Engineer: A tyrosine on a helix of our target, a Pseudomonadota alpha-ribazole phosphatase, meets a cluster of nonpolar side chains from an 81-residue minibinder.

The target is: MPTLIDLIRHGEPVGGHRYRGHRDDPLSEKGWSQMRAAVGEDCPWDRIMSSPLKRCAEFAHELSQRYGRPLQLDERLKEISFGAWEGSTAAEVREREPEAFRRFYEDPVRHTPPGAEPFLDFRDRVIAAWEELLNRHGGEHVLVVAHAGTMRMMIRYVLGMPLETVFRIHVPNAGISRIQVGGEGPRERLQLLFHGANLPA

The starting binder is: SVVDLDELMEKYDQYEVARILLEELKAGRSDEFSEDELARAFLFINMGGDKNPSEENKKIKDELFDFFADNGIDAVMPSIF

Predicted starting complex, target first:
């Protein structure tokens, strides 16, 4: 029995365009609408895993209650911490730290914001959660409610992408991706079946 | 928009896309691009992973970056994350 892992990025949070990371802003009214539209009236998932941050967990809880599916929160699914930049707009960061702002966008893997989580530590915790999910829930169809960075790390891993290319993956708010793990045949197969879509009917 | 950023990103590398986008923005056509288009172009141009750009290519990217900052267009950048 193949394992199906669906990843969904949270909808837009309150407060506009800001670096958030571990900052715990809830979904905006638009963000809720985006999530509900992406999922519609279906729940094909046997269980739900979620980042504990409100912008993920509140929607995950709504689905769990509505359809009677088990929900597990996992701290390792949180977005990368942005440290001192959390809560700031781009303009505020650029005014305060113009050189760090430029260096981050030149190479975000190597030039993290002050006090931010190193990308390698972020990668390692996300991949640990991915591997545990597969070990414990093989043959299930699991929904993972998470963040752009978390989804980039999982998709990169599945596709064998070098870490420095991870931002080639655009992750829209409320976009769903499906990964198939295993299947029939002599070897386990990993496939990204679709990315950045609404749940198929 | 007369310039389709998605078609350019399919056809050209990050530096040629940056050059064309910068020309459009300097010509005053910034509001012909949606926030989503600008965010996707920014990822393509700035976060593509080229470790050894030529001096000319660095200059084009730097000029575009400065134009975004000077005109408040970089406000969309956090939405990538």
């Amino acid at each position: 029995m193949p394992t199906l892992i669906d990843l969904i990025r949270h909808g837009e949070p309150v407060g506009g365009h800001r670096y958030r990371g571990h900052r715990d802003d809830p979904l905006s009214e638009k963000g809720w609408s985006q999530m509900r539209a992406a999922v519609g009236e279906d729940c094909p998932w046997d269980r739900i895993m979620s980042s504990p941050l409100k912008r993920c967990a509140e929607f995950a809880h709504e689905l769990s209650q509505r359809y009677g599916r088990p929900l597990q929160l996992d701290e390792r699914l949180k977005e990368i911490s942005f440290g001192a930049w959390e809560g700031s707009t781009a303009a505020e960061v650029r005014e305060r730290e113009p050189e760090a702002f430029r260096r981050f966008y030149e190479d975000p893997v190597r030039h993290t914001p002050p006090g931010a989580e190193p990308f390698l530590d972020f990668r390692d915790r996300v991949i640990a959660a991915w591997e545990e999910l597969l070990n414990r829930h093989g043959g299930e169809h699991v929904l993972v409610v998470a963040h752009a960075g978390t989804m980039r790390m999982m998709i990169r891993y599945v596709l064998g992408m070098p870490l420095e290319t991870v931002f080639r993956i655009h992750v829209p708010n409320a976009g769903i991706s499906r990964i198939q793990v295993g299947g029939e045949g002599p070897r386990e197969r990993l496939q990204l079946l679709f990315h950045g879509a609404n749940l198929p009917a | 928009s007369v310039v389709d950023l998605d078609e350019l990103m399919e056809k050209y590398d990050q530096y040629e896309v940056a050059r064309i986008l910068l020309e459009e923005l300097k010509a005053g056509r910034s509001d012909e691009f949606s926030e989503d288009e600008l965010a996707r172009a920014f990822l393509f141009i700035n976060m593509g992973g080229d470790k050894n750009p030529s001096e000319e290519n660095k200059k084009i990217k730097d000029e575009l970056f400065d134009f975004f900052a000077d005109n408040g267009i970089d406000a969309v950048m956090p939405s990538i994350f």

Analyst: That is the target's Tyr105. All structures and binding effects here are computed, not measured. Each candidate is compared with the parent, the best design so far.

Engineer: With Asp62Asn, is binding tightened or loosened?

Analyst: Neither, by the prediction. The binder's fourth helix gives up a salt bridge to target Arg102 but also sheds a like charge near target Glu106. The effects may cancel, and the parent stays.

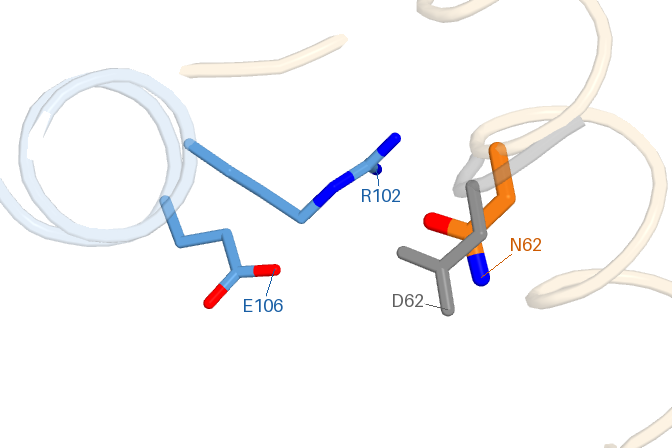
Asp62Asn, with the old side chain gray, the new one orange and target Arg102 and Glu106 blue. Here and below, any dashes link polar atoms that lie close in one sampled model; some don't hold up in repeat predictions, and the text doesn't count them.

Engineer: I need a binder at least as good as the parent. Does Leu43His clear that bar?

Analyst: No, it is predicted to fall short. Leucine on the third helix rests against target Phe167 and His170. Histidine hydrogen-bonds to the Phe167 backbone but loses His170, suggesting that nonpolar packing matters more here.

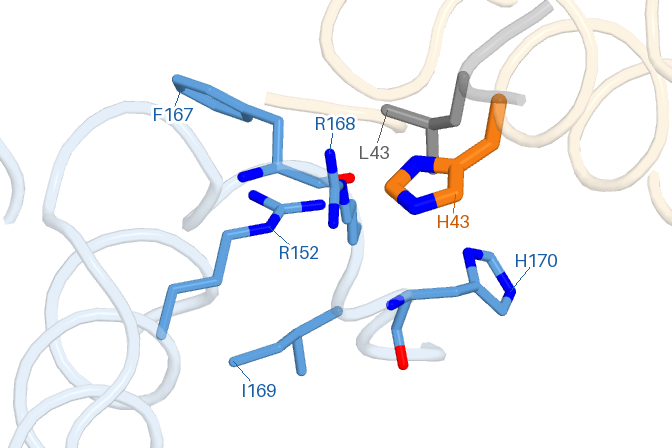
Leu43His beside target Phe167 and His170.

Engineer: Gain, loss or no change from Asp36His?

Analyst: A large predicted loss. Aspartate only grazes target His170, and the candidate cannot be placed reliably on the target, so contacts don't explain the drop.

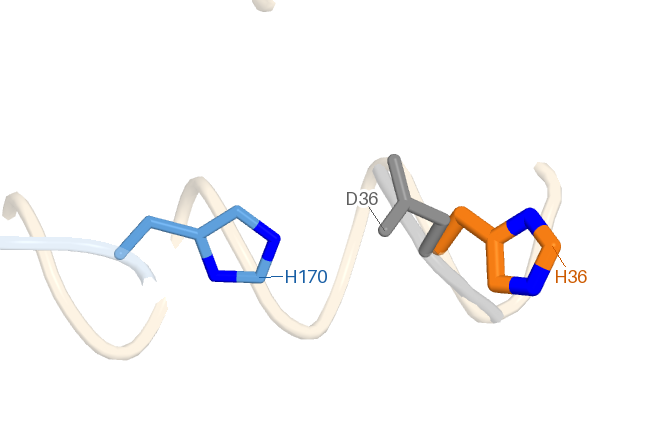
Asp36His laid onto the parent's pose, near target His170.

Engineer: I'm thinking about Ala69Leu. Worth it?

Analyst: Probably, as a gain in binding is predicted. Alanine on the fourth helix reaches only target Arg94, while leucine also meets Ala90 and Phe101, plausibly filling a nonpolar gap. Arg94 also trades its salt bridge with binder Asp74 for bridges with Asp66 and Asp70. This becomes the parent.

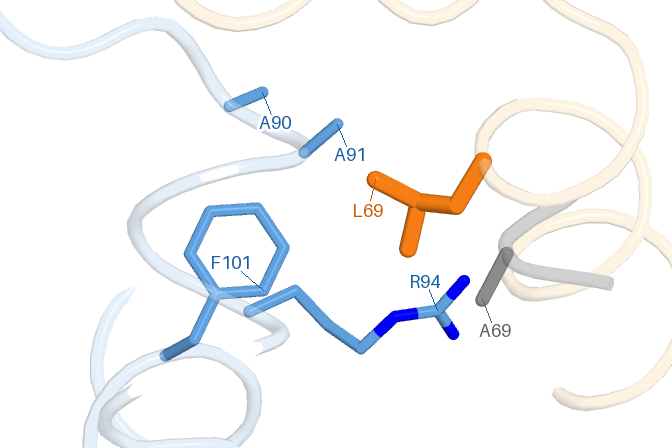
Ala69Leu among target Ala90, Arg94 and Phe101.

Engineer: Could Met47Phe give the binder a tighter hold?

Analyst: Yes, a tighter hold is expected. This loop position keeps target Pro108 and Phe167 and leaves Tyr105, whose backbone gains a hydrogen bond from binder Asn46. A rigid ring may fit against proline and phenylalanine better than flexible methionine does. The mutation is carried forward.

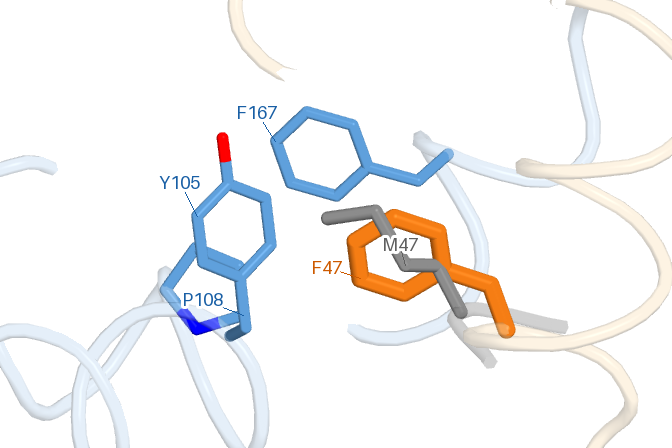
Met47Phe with target Tyr105, Pro108 and Phe167.

Engineer: Does Leu69Trp tighten binding or loosen it?

Analyst: It loosens it greatly, as modelled. Tryptophan keeps target Arg94 and Phe101 and reaches Tyr105, but leaves Ala90 and Ala91. Binder Asp66 also loses its bridge to Arg94. The ring is probably too bulky for leucine's niche.

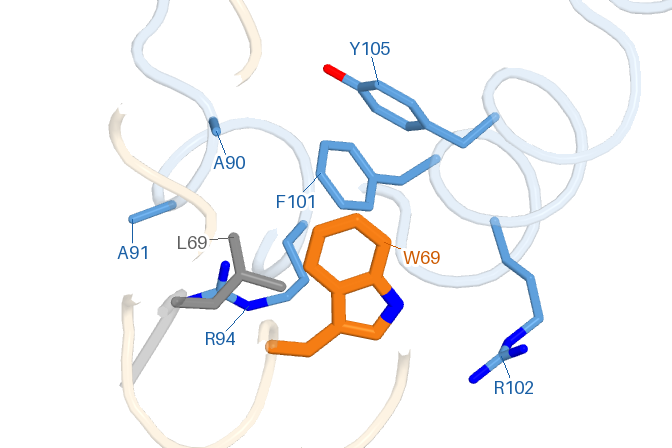
Leu69Trp among target Ala90, Arg94, Phe101 and Tyr105.

Engineer: Is the Leu43Ile candidate at least as good as the parent?

Analyst: Yes, it is predicted to match it. Isoleucine retains leucine's contact with target His170 and adds Arg168. Either aliphatic shape seems to serve, and leucine stays.

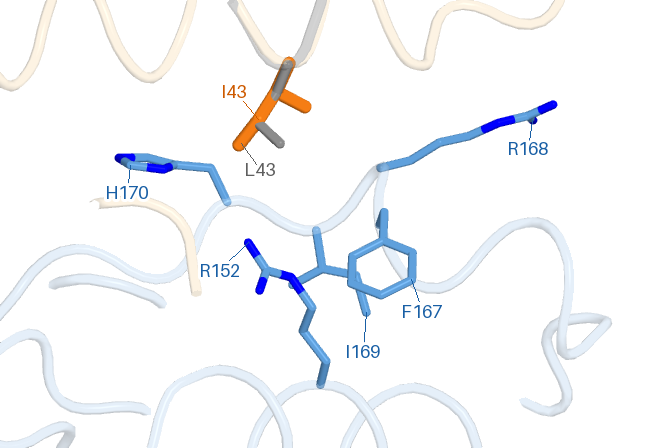
Leu43Ile beside target Arg168 and His170.

Engineer: Is Leu69His a gain, a loss or no change?

Analyst: A large computed loss. Histidine keeps target Ala91 and Arg94 but loses Ala90 and Phe101, and binder Asp70 no longer pairs with Arg94. A polar ring likely suits this nonpolar patch poorly.

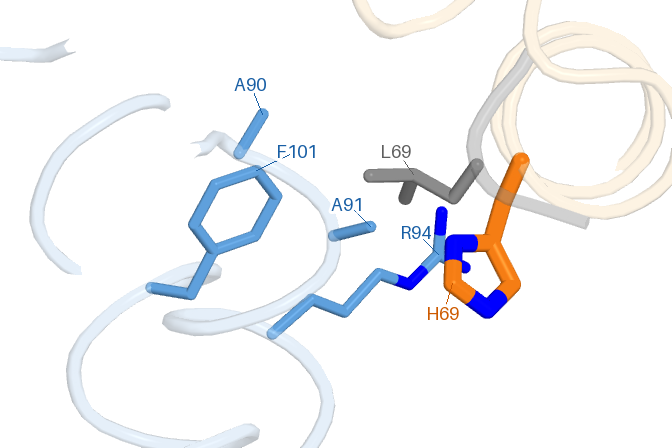
Leu69His among target Ala90, Ala91, Arg94 and Phe101.

Engineer: Would Ile80Met be worth making?

Analyst: Probably not; binding is predicted to fall sharply. This fifth-helix position keeps its backbone hydrogen bond to target Arg152, and methionine adds contact with Tyr105. Binder Ser79 slips off target His17, so the longer chain may disturb the binder's tail.

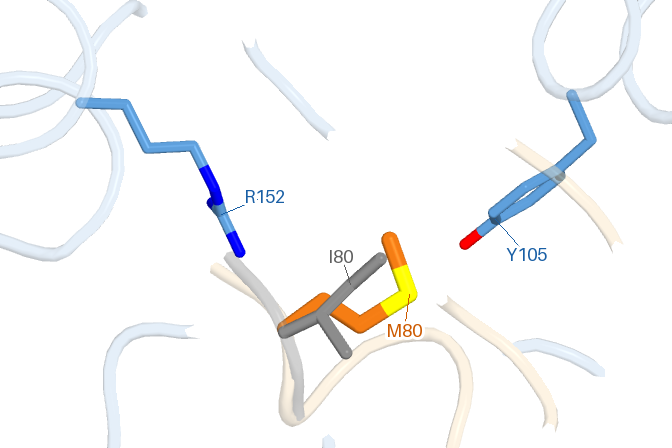
Ile80Met with target Tyr105 and Arg152.

Engineer: Could Ala75Asn strengthen the hold?

Analyst: No, the predicted hold stays similar. Both residues lie against target His17 from the fifth helix, and the amide adds no hydrogen bond to the target. The parent is unchanged.

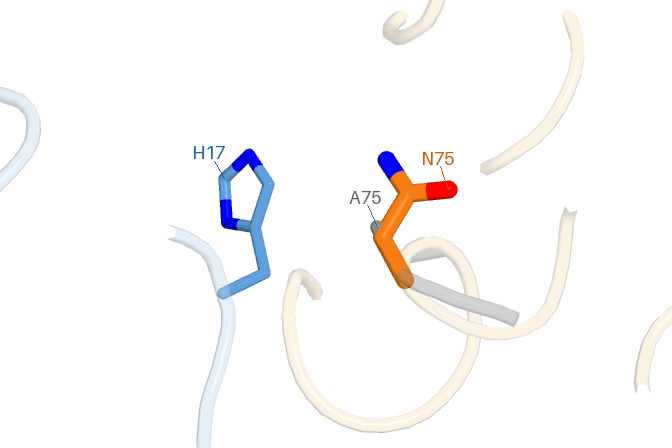
Ala75Asn beside target His17.

Engineer: With Asp36Glu, is binding tighter or looser?

Analyst: Seemingly neither, as computed. In this parent, aspartate hydrogen-bonds to target His170, and glutamate does likewise. Either acid apparently reaches, so aspartate stays.

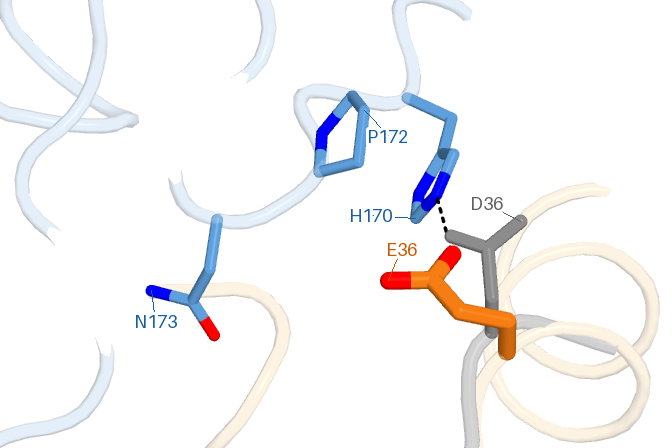
Asp36Glu near target His170, Pro172 and Asn173.

Engineer: Does Ala75Gly measure up to the parent?

Analyst: Yes, and it is predicted to surpass it. Alanine sits against target His17, whereas glycine hardly brushes it. No new contact explains the gain, though removing the methyl may ease crowding. Glycine is carried forward.

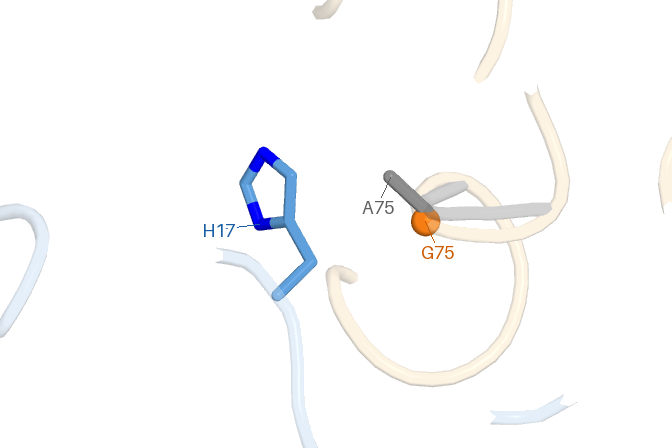
Ala75Gly beside target His17.

Engineer: Gain, loss or no change from Arg40Lys?

Analyst: No change is expected. Both side chains lean on target His170 from the third helix, so arginine's particular head group seems unnecessary. The parent keeps arginine.

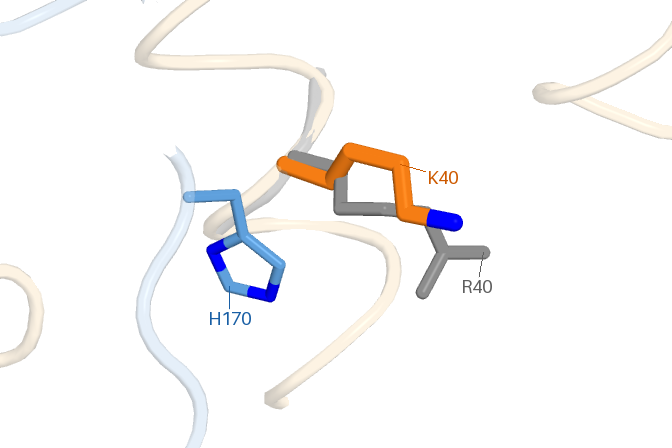
Arg40Lys beside target His170.

Engineer: What about Leu69Trp on the parent that now has Gly75? Worth it?

Analyst: Probably not; a steep fall in binding is predicted. Tryptophan again exchanges target Ala90 for Tyr105, while binder Asp74 and Met77 also lose interactions with Ala90. Excess bulk remains the likely cause.

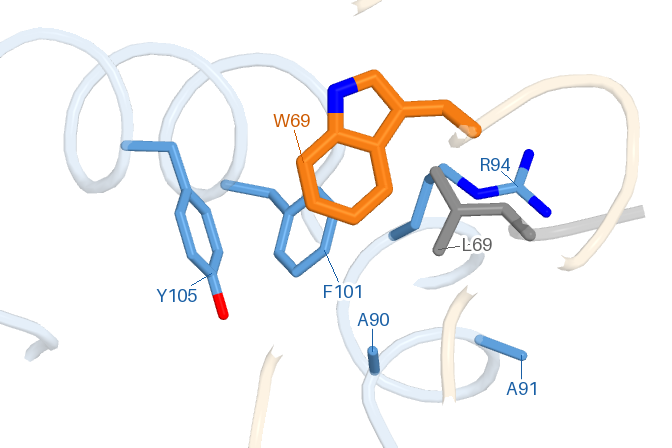
Leu69Trp with target Ala90, Arg94, Phe101 and Tyr105.

Engineer: Could Gly75Val give a firmer grip?

Analyst: No, the modelled grip is much looser. Valine presses on target His17, which glycine only skims, and gains a backbone hydrogen bond to it. However, binder Asp74 loses its hydrogen bond to target Ala90, and binder Met77 leaves target Phe101. The branched side chain may push the helix out of place.

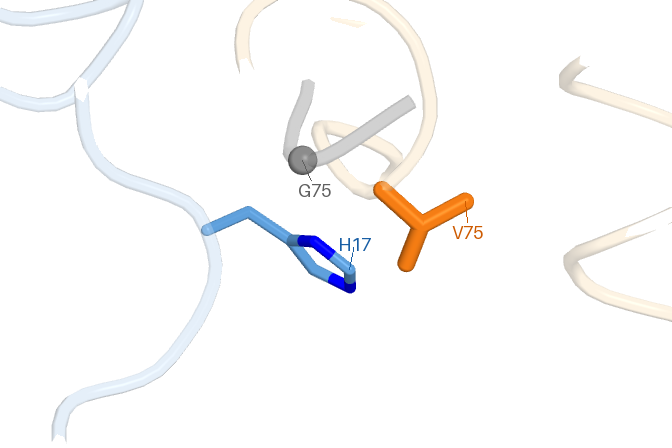
Gly75Val beside target His17.

Engineer: With Ile80Tyr, is binding tightened or loosened?

Analyst: Loosened, by the prediction. Tyrosine keeps the backbone bond to target Arg152, lies against Arg152 and His170, and hydrogen-bonds to the Phe167 backbone. But binder Arg40 and Leu43 both lose His170, so the ring may displace more useful contacts than it adds.

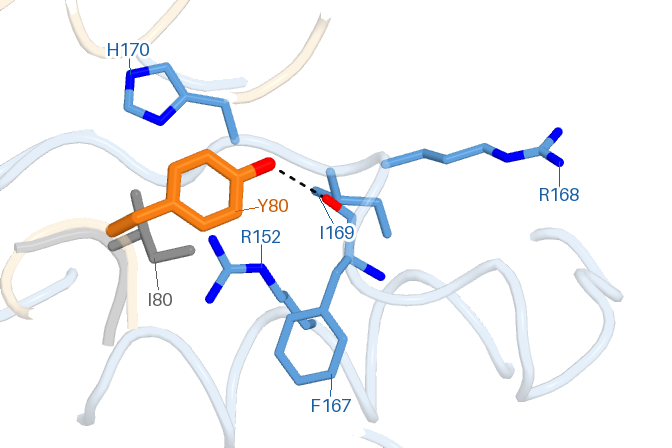
Ile80Tyr among target Arg152, Phe167 and His170.

Engineer: Which candidate is best overall?

Analyst: The one combining Ala69Leu, Met47Phe and Ala75Gly. It is predicted to bind far better than the start, with a confidently modelled interface.

Its sequence is: SVVDLDELMEKYDQYEVARILLEELKAGRSDEFSEDELARAFLFINFGGDKNPSEENKKIKDELFDFFLDNGIDGVMPSIF

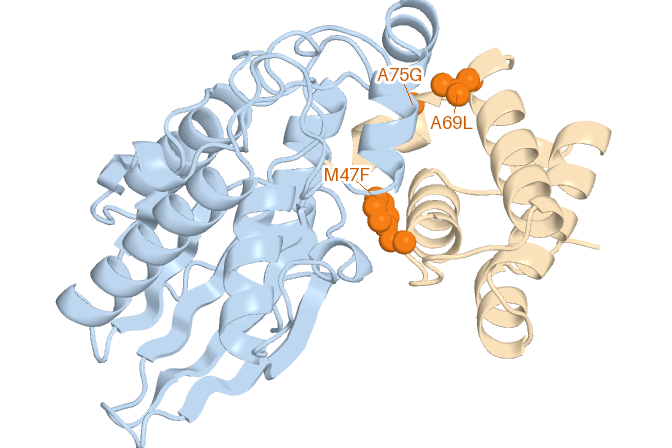
The final complex, with the target pale blue, the binder pale orange and the changes at binder positions 47, 69 and 75 as orange spheres.

Engineer: So what does this target want from a binder?

Analyst: The predictions favor a medium-sized aliphatic residue at binder position 69, against target Ala90, Arg94 and Phe101, with binder Asp66 and Asp70 pairing with that arginine. They also favor phenylalanine at 47, against target Pro108 and Phe167, and glycine at 75, beside target His17. Around target His170, they accept either acid at binder position 36, arginine or lysine at 40, and leucine or isoleucine at 43.

In the binder's tail, isoleucine is preferred at 80, whose backbone bonds to target Arg152. Binder Met77 and Phe81 meet the aromatic patch around target Tyr105, and binder Pro78 lies along target His17 to Tyr19, though no candidate tests those positions.

The predictions disfavor histidine at binder positions 36, 43 and 69, tryptophan at 69, valine at 75, and methionine or tyrosine at 80. They favor side chains that fit the available space over those that gain contacts at their neighbours' expense.